Student: The target is a DUF861 domain-containing protein from Terrabacteria, with this sequence: MEAVFSNVDRLFGQLEPDPDRPEDIDVGDPEMFVGSLTEGAIESGVWTCSVGGWPETDYAVNEVMVMVAGRLRITNEDGSVHELSAGDMFFLPKGWAGRWDVLEDMKKIYFIVE

The starting antibody Fv is: VH: QVQLQESGAELVRPGASVKLSCKASGYLFHIRFLNWVKQRPGQGLEWIGNIQLHKGRTNYNQKFKDKATLTVDKSSNTAYIQLSSPTSEDSAVYYCTRLRPPFDYWGQGTTLTVSA VL: DIQLTQSPALMSASPGEKVTMTCSASSSISNVYWYQQKPRSSPKPWIYLTLTFKSGVPARFSGSGSGTSYSLTISSMEAEDAATYYCQQRDYPRVTFGGGTKLELK

In silico complex, binder last:
């Protein structure tokens, strides 16, 4: 098992359509792409999404994210709202319910853990 | 590590029900699609379809829509392919696979033989 | 669905020869994946775009192409390269394989 090295520019240069795109998109028609760095106990990589929005009813993973570009609004089930832009970090726990609203085409770095 | 463990080889008579399994290990397979791929002896690879482990959503190759039924048992992280009314044309190796670049994982394959 | 056509279906090469095989798509795609398969083995991920998929794939293998036309090249054939090569594309949620190119040692 060897260490893996890359950089965000390389990962953003090698994006594939996101196979895990939400089905219940209700705002816009966002295009979503992923560039994977690691799999296994930790899944990590980069992700892009154009303007759009969708609800989440049962978030499938524990995911820590870092915004690289764009603007994202996260609305929790209790109605509280957080707007995120480059440099912001956020965590969505497994089972989380709320909304994603991408307000400007965004880029993030992500880390998925058990 | 992600691992895909398929059920053992099967020998069946024509028309006998057959159900093959693929057990995924690693928490990430709970939310991912597993694909099924058929390969007849000396022939190419054919994508049958896929199923999402978390929600059970399926997508089928039109060729296999009336032949294969994909199901999942989320509690055991196991995907299944059931073949209706097997014939000798269904004799093949069946692979389950996770296809997400740059990480592609393949099960070892299950050989199904349908007796003439 | 997008269809992939591989050419030739069968080819032979002597050690040291340059080998090129092609994969053509029925409509434009962003990328093609290549698999190597030897008898009695599962397909192995081989090449993604112009890069090897895993460590251990010899540097003599390369991929190229765009749009509807892609190729896999072996700069200098070696005996261990005799295998069947499949191209694949992913038009999520669907996956398509080419029919394969069987490469034999002459």
């Amino acid at each position: 098992m060897e260490a893996v090295f890359s950089n965000v520019d390389r990962l953003f240069g090698q994006l594939e359509p996101d196979p895990d795109r939400p089905e219940d998109i209700d705002v816009g028609d966002p295009e979503m792409f992923v560039g994977s760095l690691t799999e296994g106990a930790i899944e990590s990589g980069v992700w892009t999404c154009s303007v759009g929005g969708w609800p989440e009813t049962d978030y499938a993973v524990n995911e820590v994210m870092v915004m690289v570009a764009g603007r994202l609004r996260i609305t929790n089930e209790d109605g509280s709202v957080h707007e995120l832009s480059a440099g912001d970090m956020f965590f969505l726990p497994k089972g989380w319910a709320g909304r994603w609203d991408v307000l400007e085409d965004m880029k993030k770095i992500y880390f998925i853990v058990e | 590590q992600v691992q895909l463990q398929e059920s053992g080889a099967e020998l069946v008579r024509p028309g006998a029900s057959v159900k093959l399994s693929c057990k995924a290990s690693g928490y990430l397979f709970h939310i991912r699609f597993l694909n099924w791929v058929k390969q007849r002896p000396g022939q190419g690879l054919e994508w049958i379809g896929n199923i999402q482990l978390h929600k059970g959503r399926t997508n089928y190759n039109q060729k296999f829509k009336d032949k294969a039924t994909l199901t999942v048992d989320k509690s055991s992280n196991t995907a299944y392919i059931q073949l209706s009314s097997p014939t000798s044309e269904d004799s093949a190796v069946y692979y389950c696979t996770r296809l997400r670049p740059p990480f592609d994982y393949w099960g070892q394959g299950t050989t199904l033989t349908v007796s003439a | 669905d997008i269809q992939l056509t591989q050419s030739p279906a069968l080819m032979s090469a002597s050690p040291g020869e340059k080998v090129t095989m092609t994969c053509s798509a029925s409509s434009s795609i962003s990328n093609v994946y290549w698999y190597q398969q030897k008898p009695r083995s599962s397909p192995k991920p081989w090449i993604y775009l112009t890069l090897t998929f895993k460590s251990g794939v010899p540097a003599r293998f390369s991929g190229s192409g765009s749009g509807t036309s892609y190729s896999l090249t072996i700069s200098s054939m070696e005996a261990e390269d005799a295998a069947t090569y499949y191209c694949q594309q992913r038009d999520y949620p669907r996956v398509t394989f080419g029919g394969g190119t069987k490469l034999e040692l002459k």

Where does it sit?

Tutor: On an acid-rich face of strands and loops. Every structure and outcome here is computed rather than measured. Numbering is sequential along each chain; antibody residues are marked heavy or light, and unmarked ones are the target's.

Student: Round one substitutes heavy L to F at position 28 and light N to S at position 31.

Tutor: Predicted binding is about unchanged. Heavy 28, in CDR-H1, leaves E43 and only grazes E114, while light S31 keeps the hydrogen bond to E16. Neither is retained.

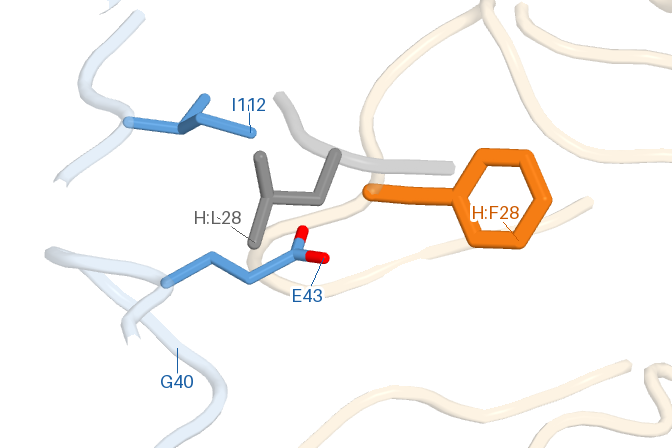
Heavy L to F at position 28 near G40, E43 and I112, with the old side chain gray, the new orange and the target blue. Each close-up shows one of several predicted models, with close polar atoms joined by dashes; the text follows the consensus of the predictions, so the two can differ.

Student: What about heavy R to N at position 57 and light Y to F at position 92?

Tutor: The score stays roughly level, and the incumbent stands. Heavy 57 loses its E23 salt bridge, but light 92, in CDR-L3, spreads from P19 to R21 and E23, perhaps compensating.

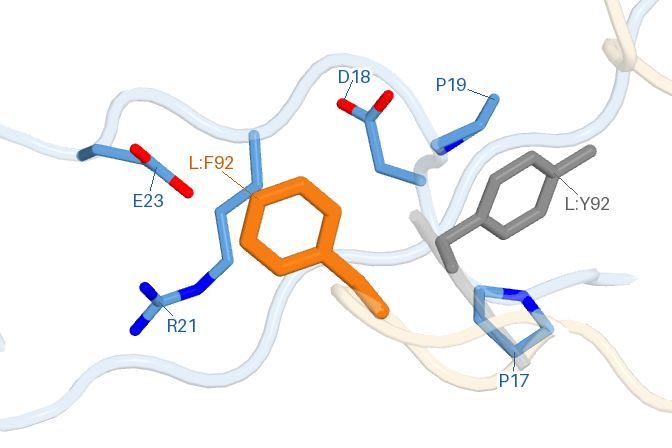
Light Y to F at position 92, with P19, R21 and E23.

Student: Next, heavy Y to A at position 27 and heavy R to Y at position 98.

Tutor: That is predicted to bind far worse, with no reliable placement. It removes a ring lying against E114 and CDR-H3's salt bridge to E39; either could matter.

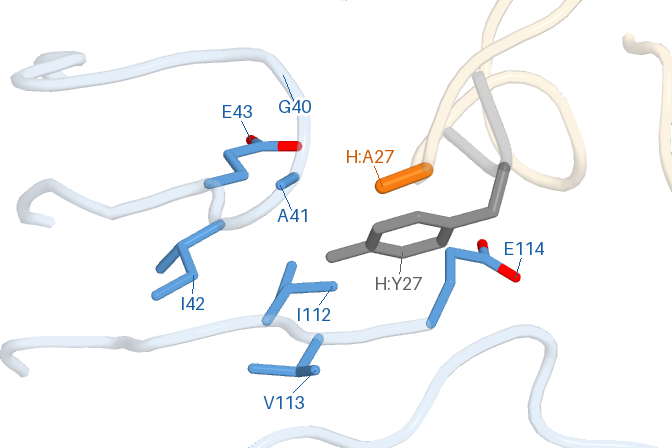
Heavy Y to A at position 27, near G40, A41 and E114.

Student: Heavy Y to H at position 27, with light S to Y at position 30?

Tutor: The modelled interface improves, and this becomes the incumbent. Heavy 27 moves from E114 to G40 and A41. Light 30, previously without steady contact, now hydrogen-bonds to the L15 backbone and lies against L15, P17 and F33. Tyrosine's ring and hydroxyl plausibly suit that patch, though the substitutions share the credit.

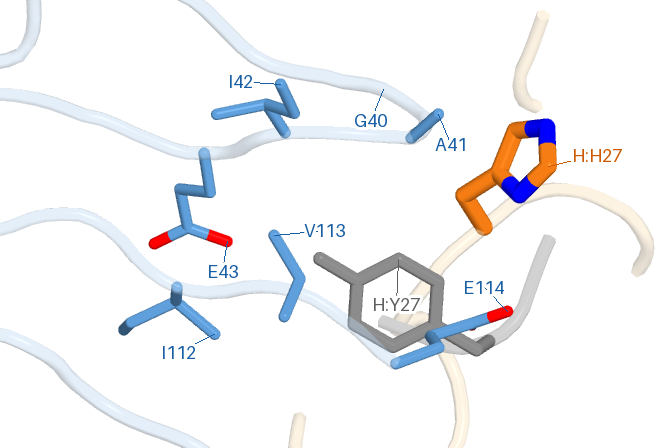
Heavy Y to H at position 27, with G40, A41 and E114.

Student: Round five has heavy R to W at position 100 and light Y to Q at position 33.

Tutor: It is far inferior by the score, and its position is uncertain. Heavy R100 had formed salt bridges with D20 and E43, which neutral tryptophan cannot. The ring of light Y33 against E16 also goes.

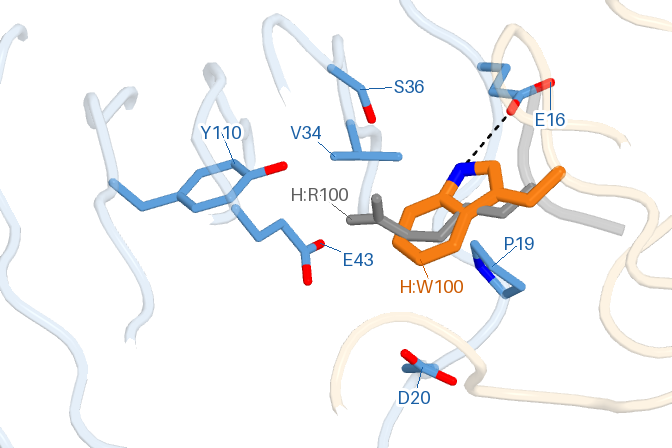
Heavy R to W at position 100, among D20, E43 and Y110.

Student: And heavy R to H at position 100, plus light N to H at position 31?

Tutor: The modelled interface deteriorates sharply. Heavy H100, shorter and mostly uncharged, keeps P19 but loses the salt bridges and the hydrogen bonds to S36 and Y110, a likely cause. Light H31 trades its E16 hydrogen bond for one to the L15 backbone, which light Y30 loses.

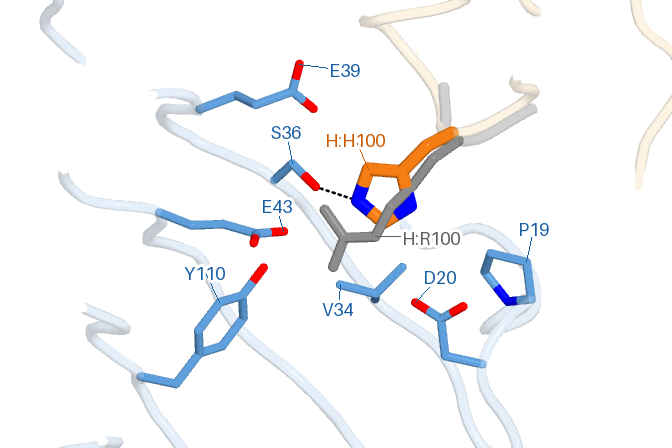
Heavy R to H at position 100, near P19, D20 and E43.

Student: Suppose heavy R to W at position 100 comes with light Y to R at position 33.

Tutor: The pair is predicted to weaken binding. Heavy W100 rests against P19, D20 and V34 and hydrogen-bonds to S36, without salt bridges. Light R33 forms one with E16, which may explain why the loss is milder than with glutamine there.

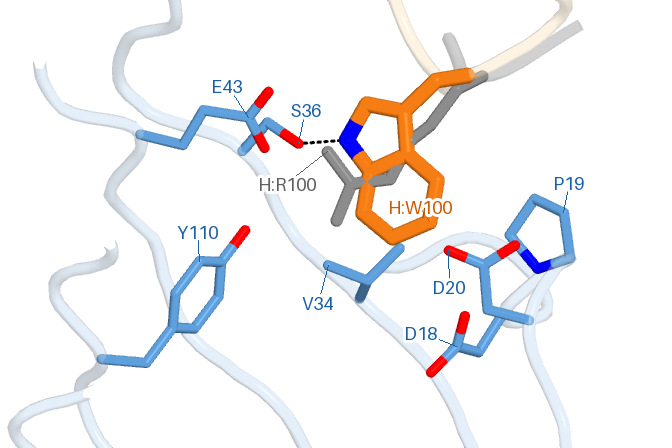
Heavy R to W at position 100, with P19, D20, V34 and S36.

Student: Then heavy L to F at position 28 and heavy H to L at position 30.

Tutor: This is predicted to bind better, and both carry forward. Heavy 28 withdraws from E43 and I112, barely reaching E114. Heavy 30, once marginal, now lies against E39 and E43, while heavy F29 settles onto I112, V113 and E114. The gain may come from the whole loop repacking.

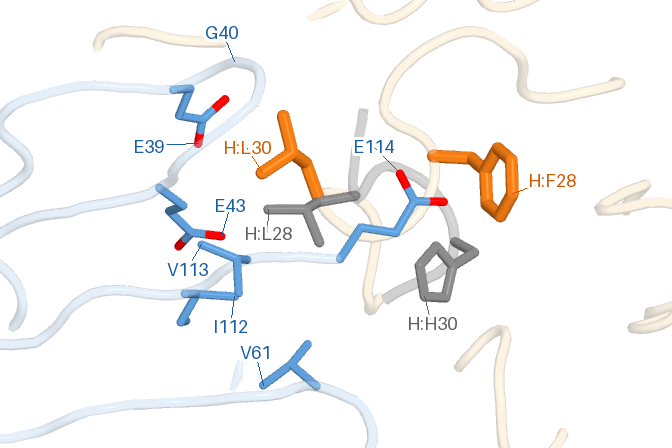
Heavy L to F at position 28 and H to L at position 30, near E39, E43, I112 and E114.

Student: How about heavy P to G at position 101 and light D to S at position 91?

Tutor: By the score, it is inferior. Heavy 101 swaps a faint touch on S36 for a backbone hydrogen bond to E16, but glycine may loosen CDR-H3. Light 91 has no steady contact either way.

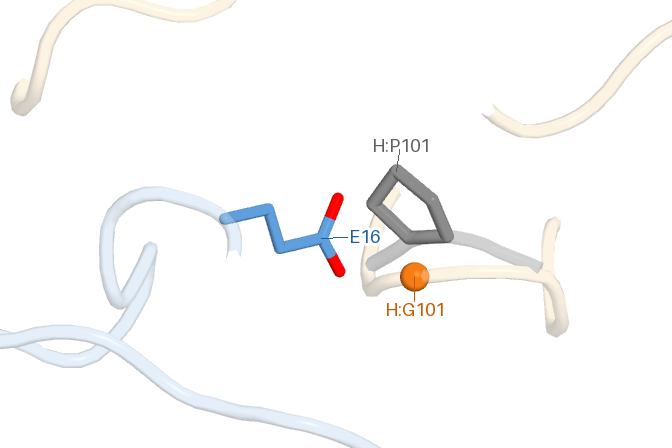
Heavy P to G at position 101, beside E16.

Student: Round ten brings heavy F to L at position 29 and light Y to Q at position 92.

Tutor: The modelled interface deteriorates. Heavy L29 touches E43 and E114 but abandons the hydrophobic I112 and V113, and light Q92 lets go of P17, D18 and P19. Broad rings seem to cover these surfaces better.

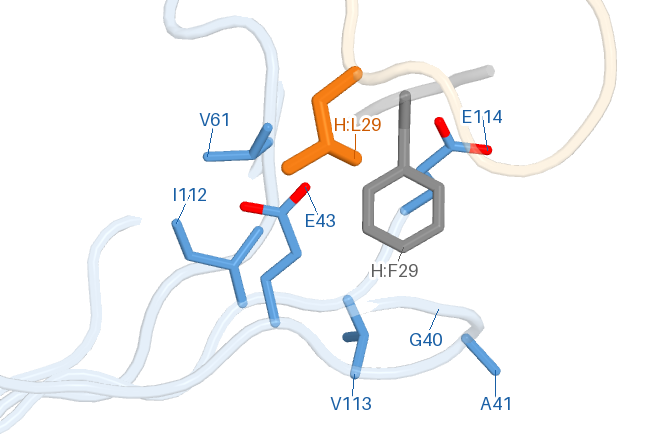
Heavy F to L at position 29, with E43, I112, V113 and E114.

Student: Heavy G to D at position 56, alongside heavy P to G at position 101?

Tutor: It is predicted to bind much worse. Heavy G101 again bonds to E16, while heavy R100 loses D18 and V34. Heavy 56 makes no steady contact before or after, though added negative charge may be unwelcome near this acidic face.

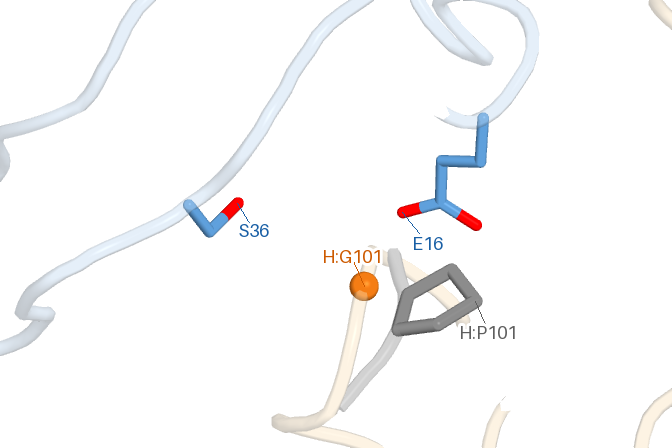
Heavy P to G at position 101, with E16 and S36.

Student: Now heavy F to W at position 33 and heavy F to K at position 103.

Tutor: The score hardly moves, so neither is kept. Heavy 33 holds D20 but loses E23. Heavy 103 gives up S36 and T38 and merely brushes E39. A new salt bridge from heavy R57 to D24 may offset this.

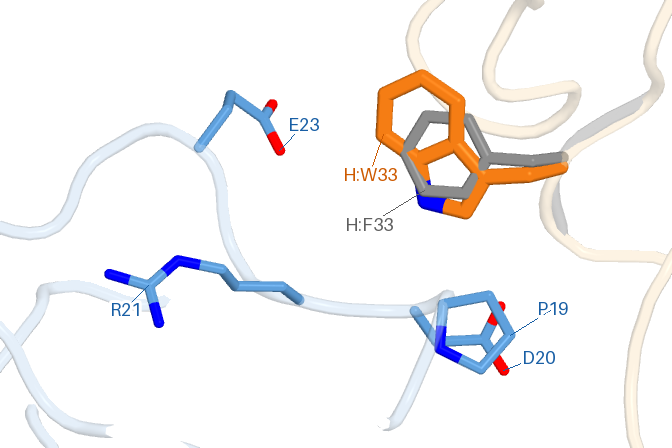
Heavy F to W at position 33, near D20 and E23.

Student: What of heavy H to Y at position 27 and light Y to R at position 30?

Tutor: Together they are predicted to weaken binding. Heavy 27 returns from G40 and A41 to E114, and heavy L30 loses its contacts. Light R30 still meets P17 and F33 but lacks the L15 backbone bond.

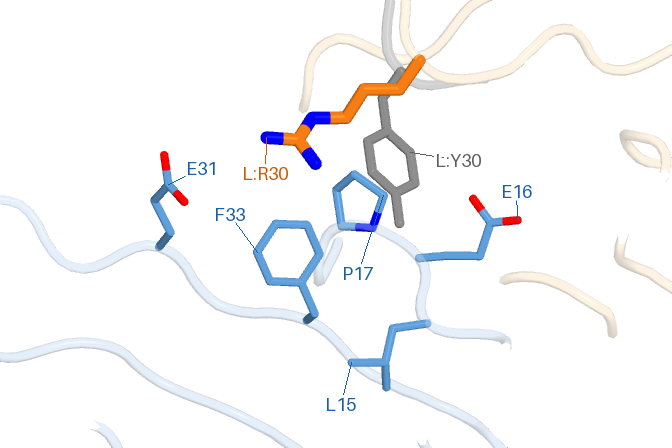
Light Y to R at position 30, with L15, P17 and F33.

Student: Take heavy R to E at position 32 and light Y to H at position 92.

Tutor: That is far inferior by the score, with no dependable pose. Heavy R32 had paired with D20 and E43, which glutamate would probably repel. Light 92 also puts a smaller ring where tyrosine covered P17 through P19.

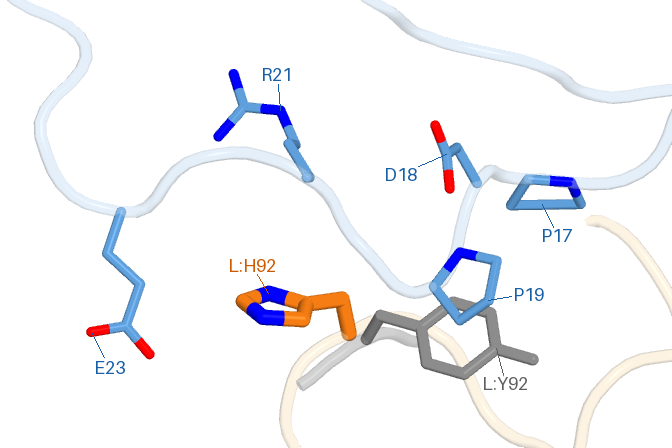
Light Y to H at position 92, near P17, D18 and P19.

Student: Heavy K to H at position 55, and light Y to H at position 30?

Tutor: The variant is predicted to bind worse. Heavy 55, in CDR-H2, loses its T57 hydrogen bond and only skims E23 and D58. Light H30 keeps P17 and F33 but, like arginine, misses the L15 backbone, suggesting tyrosine's hydroxyl matters.

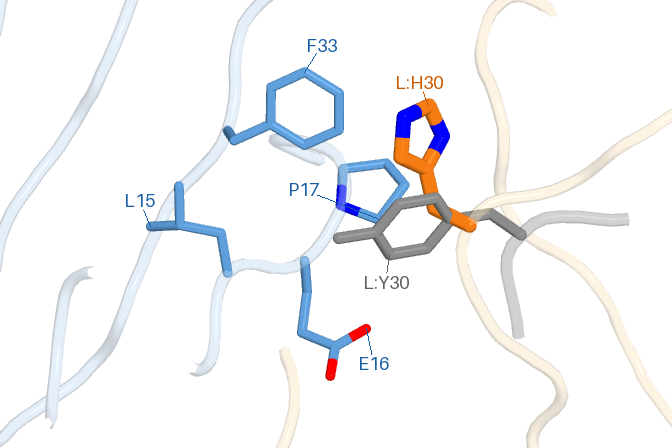
Light Y to H at position 30, with L15, P17 and F33.

Student: Round sixteen pairs heavy H to Y at position 27 with heavy R to L at position 100.

Tutor: The modelled interface deteriorates severely, leaving no trustworthy arrangement. Leucine cannot reproduce heavy R100's salt bridges to D18, D20 and E43, and heavy H27, which rested on G40 and A41, is gone too.

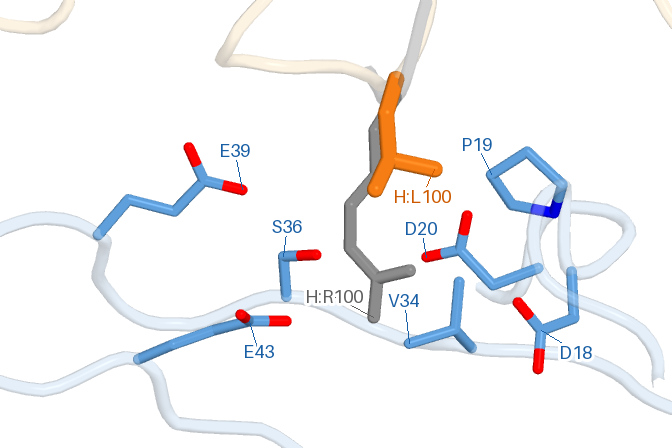
Heavy R to L at position 100, overlaid on the earlier design's pose, near D18, D20 and E43.

Student: Light I to V at position 29, with light D to S at position 91?

Tutor: This is superior by the score and becomes the incumbent. Neither position steadily touches the target, before or after. Heavy F103 gains L37, but the contacts do not really explain the result.

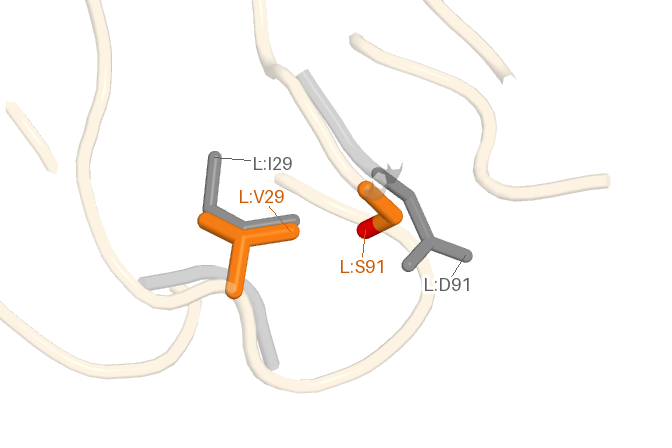
Light I to V at position 29 and D to S at position 91, with no target residue close enough to draw.

Student: And heavy L to P at position 53, with light T to N at position 52?

Tutor: They are predicted to weaken binding. Heavy 53 remains out of contact, and light 52, previously clear, just grazes Q14. Heavy F29 loses I112 through E114 as heavy F28 moves in, so the damage may be indirect.

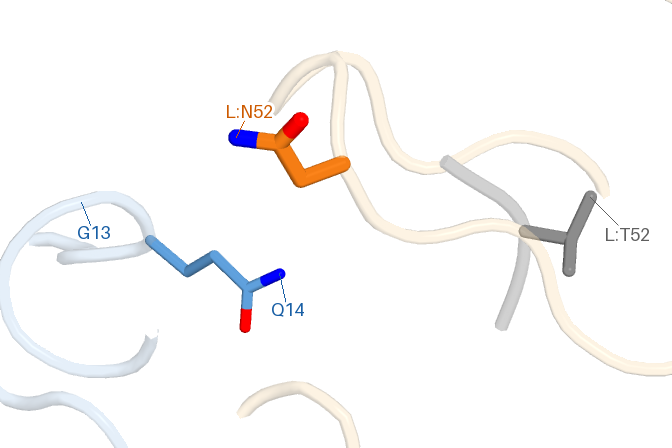
Light T to N at position 52 near G13 and Q14, with the old binder overlaid on the new pose.

Student: Which design is best overall?

Tutor: The one combining rounds four, eight and seventeen, predicted to bind far better than the start, with a confidently modelled interface: VH: QVQLQESGAELVRPGASVKLSCKASGHFFLIRFLNWVKQRPGQGLEWIGNIQLHKGRTNYNQKFKDKATLTVDKSSNTAYIQLSSPTSEDSAVYYCTRLRPPFDYWGQGTTLTVSA VL: DIQLTQSPALMSASPGEKVTMTCSASSSVYNVYWYQQKPRSSPKPWIYLTLTFKSGVPARFSGSGSGTSYSLTISSMEAEDAATYYCQQRSYPRVTFGGGTKLELK

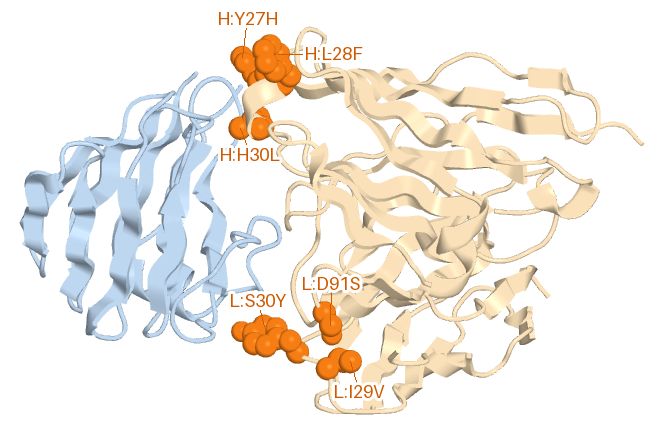
The final complex, target pale blue and binder pale orange, with side chains that differ from the start as orange spheres.

Student: So what does this target want?

Tutor: The predictions favor positive charge against its acids: heavy R100 reaching D18, D20, E39 and E43, heavy R32 at D20 and E43, and heavy R98 at E39. Around that, they favor rings: light Y30 at L15, P17 and F33, light Y33 at E16, light Y92 along P17 through P19, and heavy F29 on I112 and V113. Heavy H27, F28 and L30 complete the favored CDR-H1, while heavy 57 and 103 appear more tolerant.

They disfavor replacing those arginines, adding acids to the heavy loops, shrinking the rings at heavy 29 or light 30 and 92, and putting glycine at heavy 101. Because every substitution comes with a partner, these single-position preferences remain inferences.